# Single replacements in a nanobody against an Acidiplasma zinc ribbon protein

The target is a ChsH2 rubredoxin-like zinc ribbon domain-containing protein from Acidiplasma, possibly one domain of it. Its site is an aromatic-rich surface of strands, loops and helix, with several arginines. All structures and binding effects here are model predictions, so experiments could give different results.

Target sequence: MNEMEIYSIYKDYFANSMLPYIKCKNCDYSFYYPRNRCPQCGSDKIEIKKSSGTGEIYSYTVFNNSIWAIVSFPEGFRLYMNIDSAGEPDIGKKIKIKFIDGRPYGSC

Starting nanobody: QVQLVETGGGLVQPGGSLRLSCTASGFTDFEDVMTWYRQAPGKQRELVAVIEALFGTTNYTDSVRGRFTISRDNTKNMVYLQMNSLKPEDTAVYYCNVLNGDSWGQGTQVTVSS

In silico complex, binder last:
Amino acid sequence: MNEMEIYSIYKDYFANSMLPYIKCKNCDYSFYYPRNRCPQCGSDKIEIKKSSGTGEIYSYTVFNNSIWAIVSFPEGFRLYMNIDSAGEPDIGKKIKIKFIDGRPYGSC
Amino acid sequence: QVQLVETGGGLVQPGGSLRLSCTASGFTDFEDVMTWYRQAPGKQRELVAVIEALFGTTNYTDSVRGRFTISRDNTKNMVYLQMNSLKPEDTAVYYCNVLNGDSWGQGTQVTVSS
Repeated sequence: MNEMEIYSIYKDYFANSMLPYIKCKNCDYSFYYPRNRCPQCGSDKIEIKKSSGTGEIYSYTVFNNSIWAIVSFPEGFRLYMNIDSAGEPDIGKKIKIKFIDGRPYGSC
Repeated sequence: QVQLVETGGGLVQPGGSLRLSCTASGFTDFEDVMTWYRQAPGKQRELVAVIEALFGTTNYTDSVRGRFTISRDNTKNMVYLQMNSLKPEDTAVYYCNVLNGDSWGQGTQVTVSS
């Protein structure tokens, strides 16, 4: 599987309001950014999986009236996203993924 | 190990343009958001621009919006900052990083003076 195929699969996940991630079958490492090899061990034995869509804020920056956060997911991966929040962000705050025009956002 | 190399800085007159480049490597978890920061003499390092990998979503601090453009080439692990209509207030050392990264390169000096 090449990276272009992974991007295509990710696009289909987003179109169906599903958050994808990749799990390495060799070392069990989970990651988000599309790669056809595990960034930890280099194996090409990877699997694209569906996330629960619930995570927590690992770190964040308030930047020009928006919240930009690294969100940690129980599946073991982290990703960067906008947080659409009426309240204050905080490290450890639970978020749920929502999709707007096929793009994932965090909601709390 | 994380390596960040910034280039493209220089001396330019007000109204001029510069294009900064960044190579970033060694990340295992987070290559999906790249940023540019700047630090002027005697000031705290400030976030200038961000770019997300999959959708190319960008954001900018208000003082550079409309003048600066962040872009990335994921096939080359390159991040760029096109700076137009430069002002003396843009004088700073510019650094690239991942969002909330704590390892820093040497940066590249941008000096805007008449």

Numbering is sequential along each chain and follows no antibody scheme. Each trial makes one replacement in the template, the best nanobody so far, and is compared with it.

## Asn59 to Lys

Replacing CDR2 Asn59 with Lys is predicted to be neutral. Like Asn, Lys rests against target Phe63 and hydrogen-bonds to target Ser66. Elsewhere, one hydrogen bond is gained and another lost. The template is unchanged.

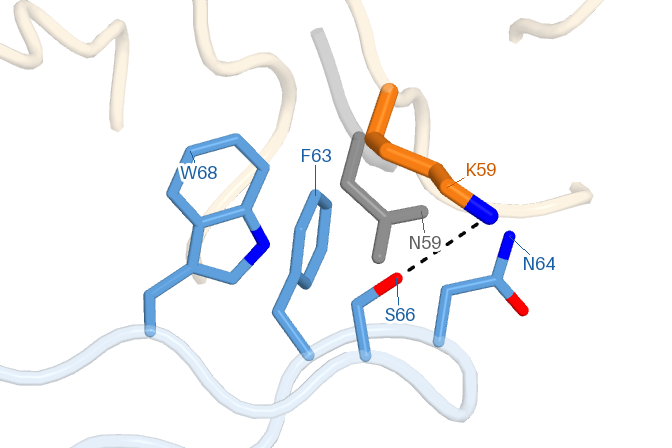
Asn59 to Lys near target Phe63, Asn64, Ser66 and Trp68, with the old side chain gray, the new one orange and target residues blue. Here and below, any dashes link polar atoms that lie close in one sampled model; the description keeps to bonds found in a majority of the models.

## Leu99 to Asn

With Asn replacing CDR3 Leu99, computed binding goes down sharply. Leu lies against target Trp68 and Tyr80, whereas the variant cannot be placed reliably. A small polar amide probably substitutes poorly for a hydrocarbon beside these rings. Leu stays.

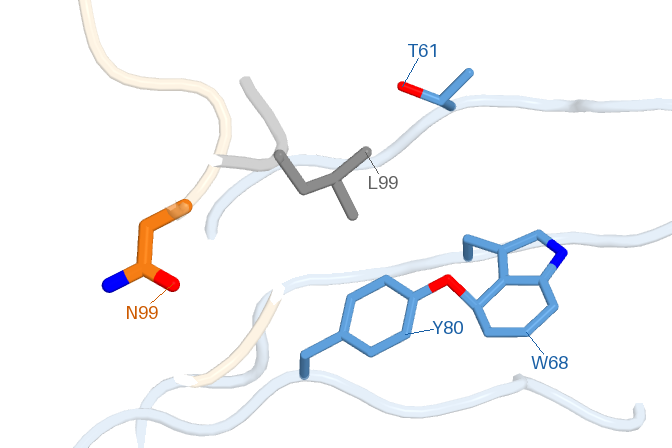
Leu99 to Asn, overlaid on the template's pose, near target Thr61, Trp68 and Tyr80.

## Asp29 to Leu

Asp29 to Leu, in CDR1, ranks about level with the template. Asp only grazes target Tyr29, and Leu finds no consistent partner. The nanobody's pose also changes, which limits interpretation. Asp is retained.

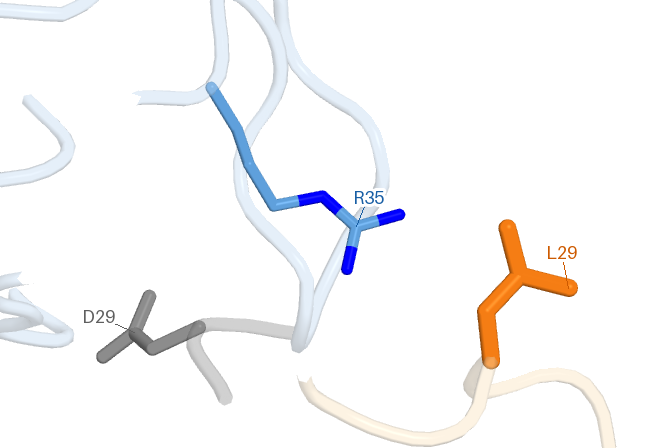
Asp29 to Leu near target Arg35, with the template overlaid on the new pose.

## Val50 to Leu

Changing CDR2 Val50 to Leu makes the modelled interaction stronger. Both residues contact target Phe63 and Trp68, but the longer Leu may fill the space beside them better. Binder Asp32 also gains contact with target Tyr32, while binder Asn59 and Asn100 add hydrogen bonds to target Asn64 and Tyr80, respectively. This variant becomes the template.

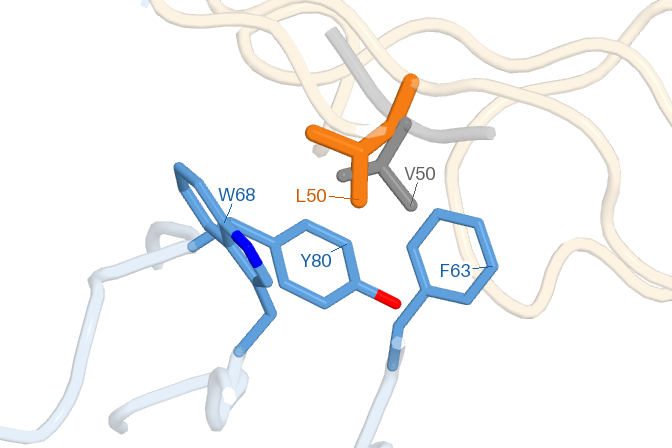
Val50 to Leu near target Phe63, Trp68 and Tyr80.

## Asn100 to Arg

Arg in place of CDR3 Asn100 is predicted to be strongly deleterious. Asn hydrogen-bonds to target Thr61 and Tyr80; with Arg, no dependable binding geometry emerges. A long, positive side chain may be hard to accommodate near target Ile70 and Arg78. Asn stays.

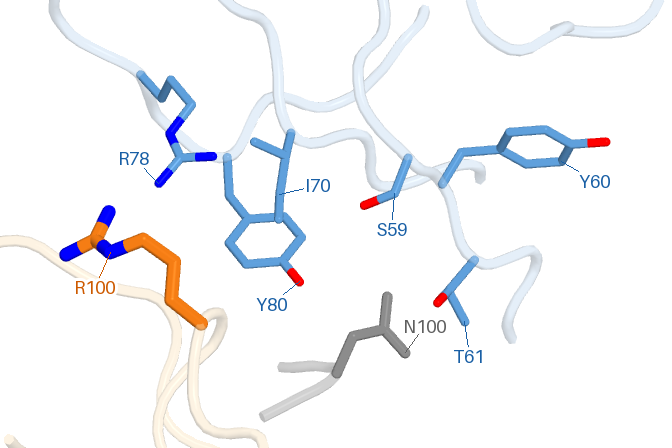
Asn100 to Arg, overlaid on the template's pose, near target Ser59, Tyr60, Thr61, Ile70, Arg78 and Tyr80.

## Asn59 to Tyr

Asn59 to Tyr scores below the template. Asn hydrogen-bonds to target Asn64, Ser66 and the Phe63 backbone. Tyr trades these for contact with target Phe63, Ser66 and Trp68 and a hydrogen bond to target Asn82. Binder Thr28, Asp62 and Asn100 also lose hydrogen bonds, suggesting that the ring disturbs the wider fit. The replacement is dropped.

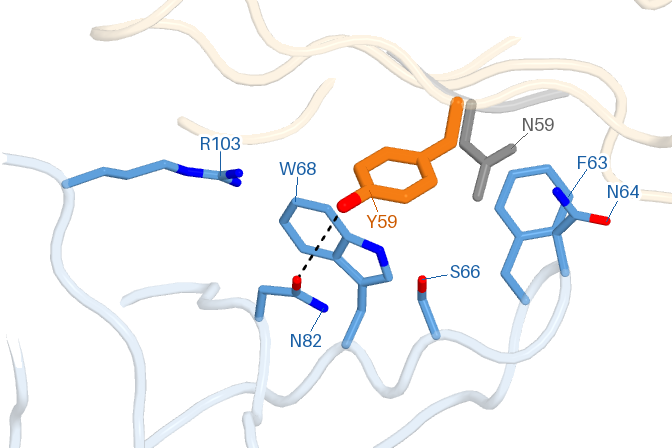
Asn59 to Tyr near target Phe63, Asn64, Ser66, Trp68, Asn82 and Arg103.

## Ala53 to Ile

Ala53 to Ile, in CDR2, ranks far lower. Both residues touch target Tyr33. Despite some gains elsewhere, binder Thr28 loses its contacts with target Tyr29 and Pro39, and binder Phe30 leaves target Arg78. The extra bulk may shift the nanobody and unseat CDR1. Ala is kept.

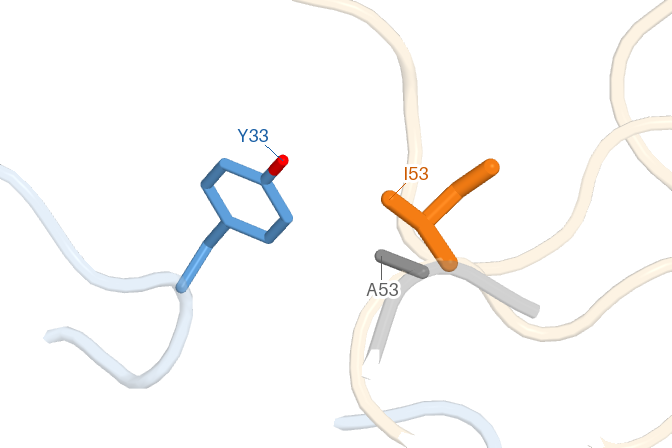
Ala53 to Ile beside target Tyr33.

## Glu31 to Ile

Computed binding goes down when Ile replaces CDR1 Glu31. Glu lies against target Tyr33 and forms a salt bridge with target Arg35, while Ile holds no lasting contact. Binder Thr28, Phe30 and Asp32 lose contacts too, so the charge pair probably helps position the loop. Glu remains.

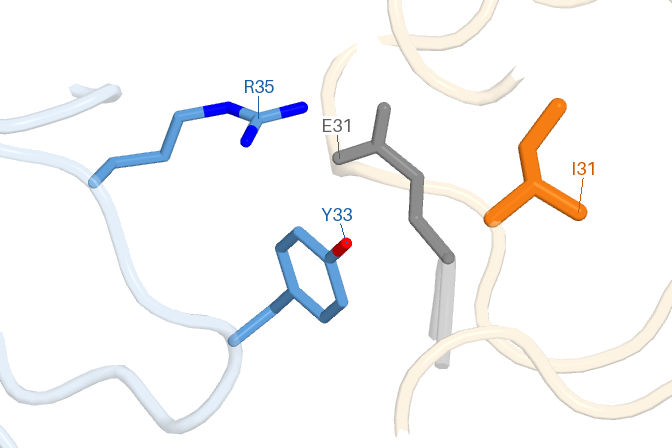
Glu31 to Ile near target Tyr33 and Arg35.

## Phe30 to Leu

Replacing CDR1 Phe30 with Leu is predicted to be beneficial. Leu keeps the contacts with target Ile70, Arg78 and Tyr80 and adds target Leu79. Binder Arg72 also meets target Tyr33. A smaller, more flexible hydrophobic group may settle against these strands more easily than a flat ring. Leu30 joins Leu50 in the template.

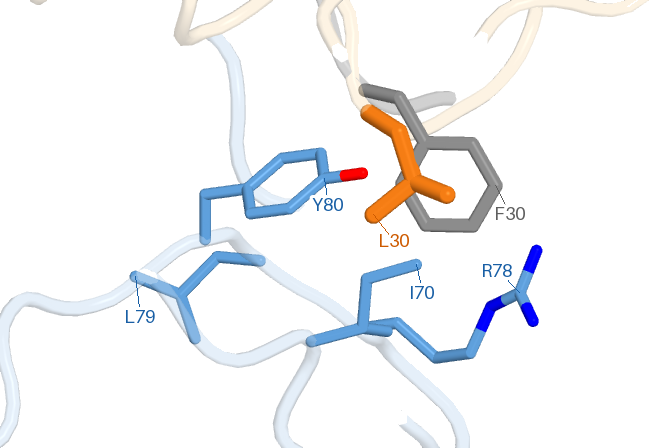
Phe30 to Leu near target Ile70, Arg78, Leu79 and Tyr80.

## Asn59 to Pro

Asn59 to Pro leaves computed binding essentially unchanged. Pro gives up Asn's hydrogen bonds but touches target Phe63 and Asn64. Binder Thr57 and Tyr60 lose hydrogen bonds, while gains include a salt bridge from binder Glu52 to target Arg103. These shifts may offset each other, and Asn's own bonds appear dispensable. The template keeps Asn.

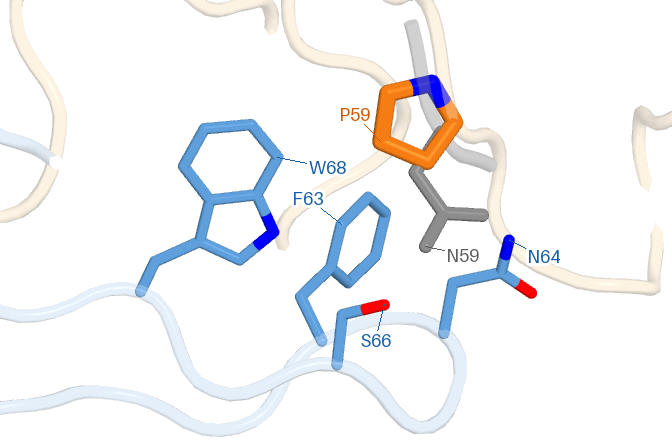
Asn59 to Pro near target Phe63, Asn64, Ser66 and Trp68.

## Asn100 to Met

Asn100 to Met scores above the template. Asn's hydrogen bonds give way to broad contact with target Ser59, Tyr60, Thr61, Ile70 and Tyr80. Binder Leu30 gains a backbone hydrogen bond to target Tyr80, although binder Asn59 loses some bonding. Met is long like Arg but uncharged, suggesting that this patch welcomes reach when it is nonpolar. Met100 is carried forward.

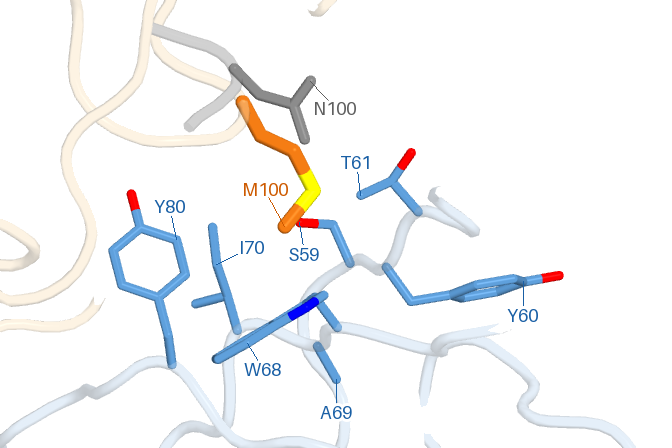
Asn100 to Met near target Ser59, Tyr60, Thr61, Trp68, Ala69, Ile70 and Tyr80.

## Val33 to Phe

The modelled interaction gets much weaker with Phe replacing CDR1 Val33. Both contact target Trp68 and Tyr80, but binder Leu30 loses its backbone hydrogen bond, and binder Glu52 and Leu99 lose contacts. The rigid ring probably crowds this aromatic pair. Val stays.

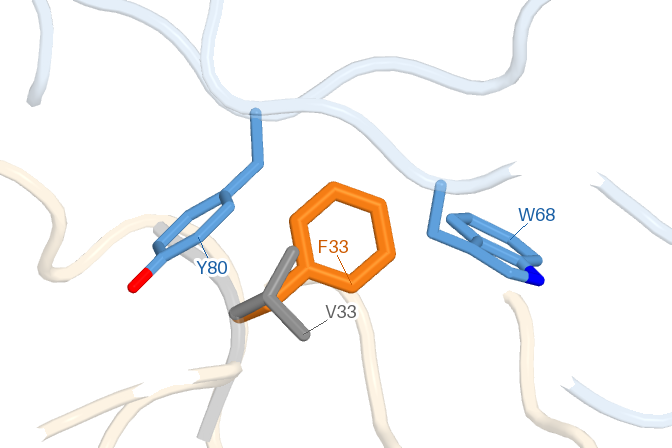
Val33 to Phe near target Trp68 and Tyr80.

## Thr28 to Ser

Thr28 to Ser, in CDR1, ranks lower. Thr touches target Pro39, and its backbone hydrogen-bonds to target Tyr29. Ser maintains neither interaction, and binder Leu30 loses its bond to target Tyr80. Thr's branched shape may help hold the loop in place, and it is retained.

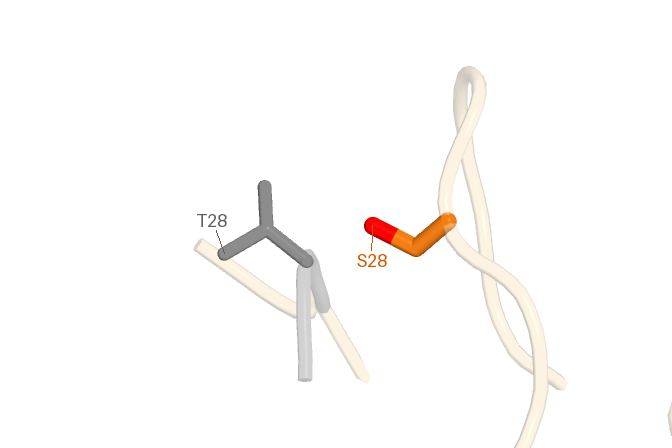
Thr28 to Ser, with the template overlaid on the new pose and no target residue close enough to draw.

## Thr28 to Leu

Leu at the same position is predicted to be deleterious. The contacts with target Tyr29 and Pro39 disappear, as does binder Leu30's backbone bond, and binder Arg72 approaches the like-charged target Arg35. Neither Ser's hydroxyl nor Leu's hydrocarbon replaces Thr, which points to its particular shape. The template is unchanged.

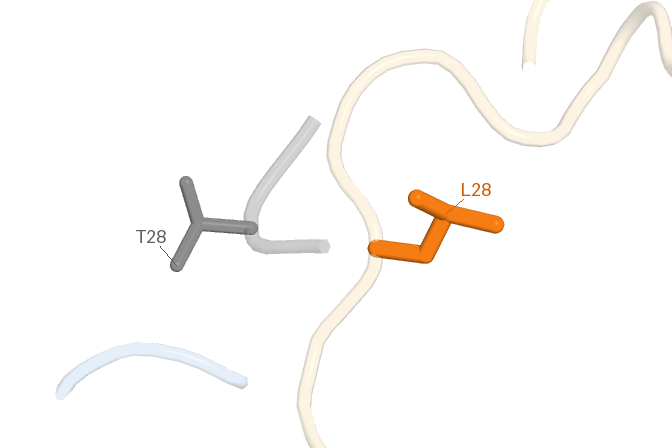
Thr28 to Leu, with the template overlaid on the new pose and no target residue near enough to show.

## Val33 to Leu

Val33 to Leu scores on a par with the template. Leu preserves contact with target Trp68 and Tyr80. Binder Asp32 gains a contact, while binder Leu30 and Asn77 lose hydrogen bonds. There seems to be room for a somewhat larger aliphatic group, though not for Phe. Val is kept.

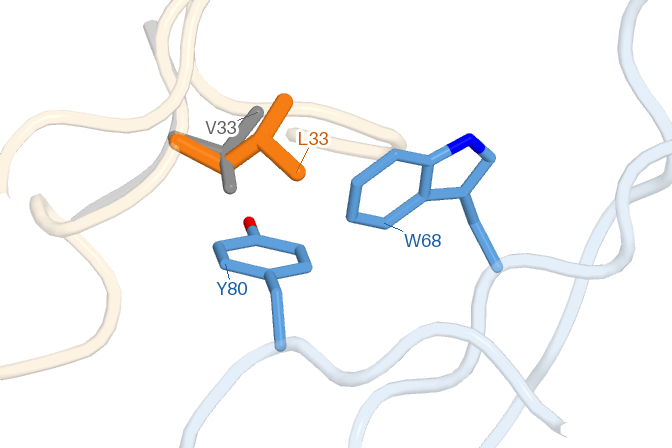
Val33 to Leu near target Trp68 and Tyr80.

## Leu99 to Phe

Leu99 to Phe sends computed binding far down. Phe keeps contact with target Thr61, Trp68 and Tyr80 and adds target Ala69 and Ile70, but loses the backbone hydrogen bond to Tyr80. Binder Thr28 loses its contacts, and binder Asp29 loses a salt bridge the template makes with target Arg78. Together with the Asn result, this suggests that both Leu's hydrophobicity and its size matter. Leu remains.

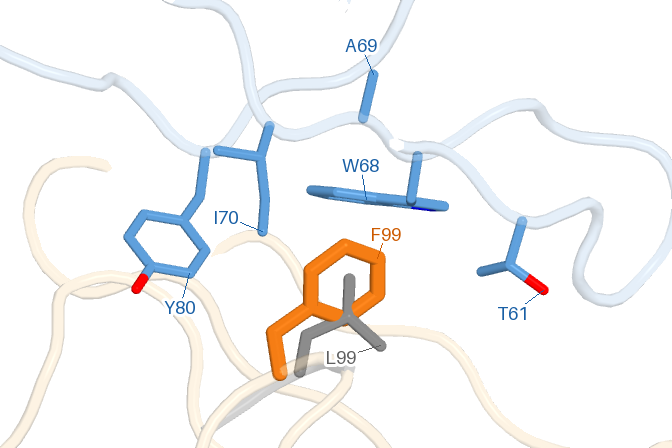
Leu99 to Phe near target Thr61, Trp68, Ala69, Ile70 and Tyr80.

## The resulting design

The best design combines Val50 to Leu, Phe30 to Leu and Asn100 to Met. It ranks far higher than the starting nanobody, and its interface is predicted with confidence.

Final nanobody: QVQLVETGGGLVQPGGSLRLSCTASGFTDLEDVMTWYRQAPGKQRELVALIEALFGTTNYTDSVRGRFTISRDNTKNMVYLQMNSLKPEDTAVYYCNVLMGDSWGQGTQVTVSS

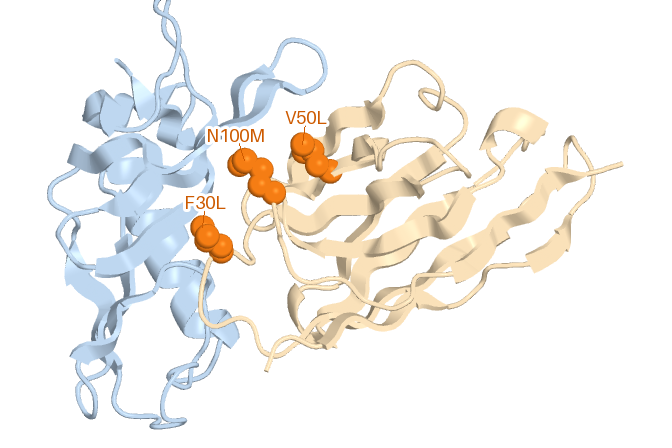
The whole final complex, with the target pale blue, the binder pale orange and side chains that differ from the start as orange spheres.

## What the target wants from a binder

The predictions favor medium-sized nonpolar side chains against the target's Phe63, Trp68, Ile70 and Tyr80: Leu at binder positions 30, 50 and 99, Val or Leu at 33, and Met at 100. Binder Leu54 and Phe55 cover a second patch around target Phe14, but were never varied.

Around this core, the models prefer binder Glu31 paired with target Arg35, Thr28 beside target Tyr29 and Pro39, and a small Ala53 against target Tyr33. Binder position 59 tolerates Asn, Lys or Pro.

The predictions argue against aromatic rings at binder positions 33, 59 and 99, added bulk at 53, Asn at 99 and Arg at 100. Touching more target residues is not enough, since a larger side chain can add local contacts while costing others across the interface.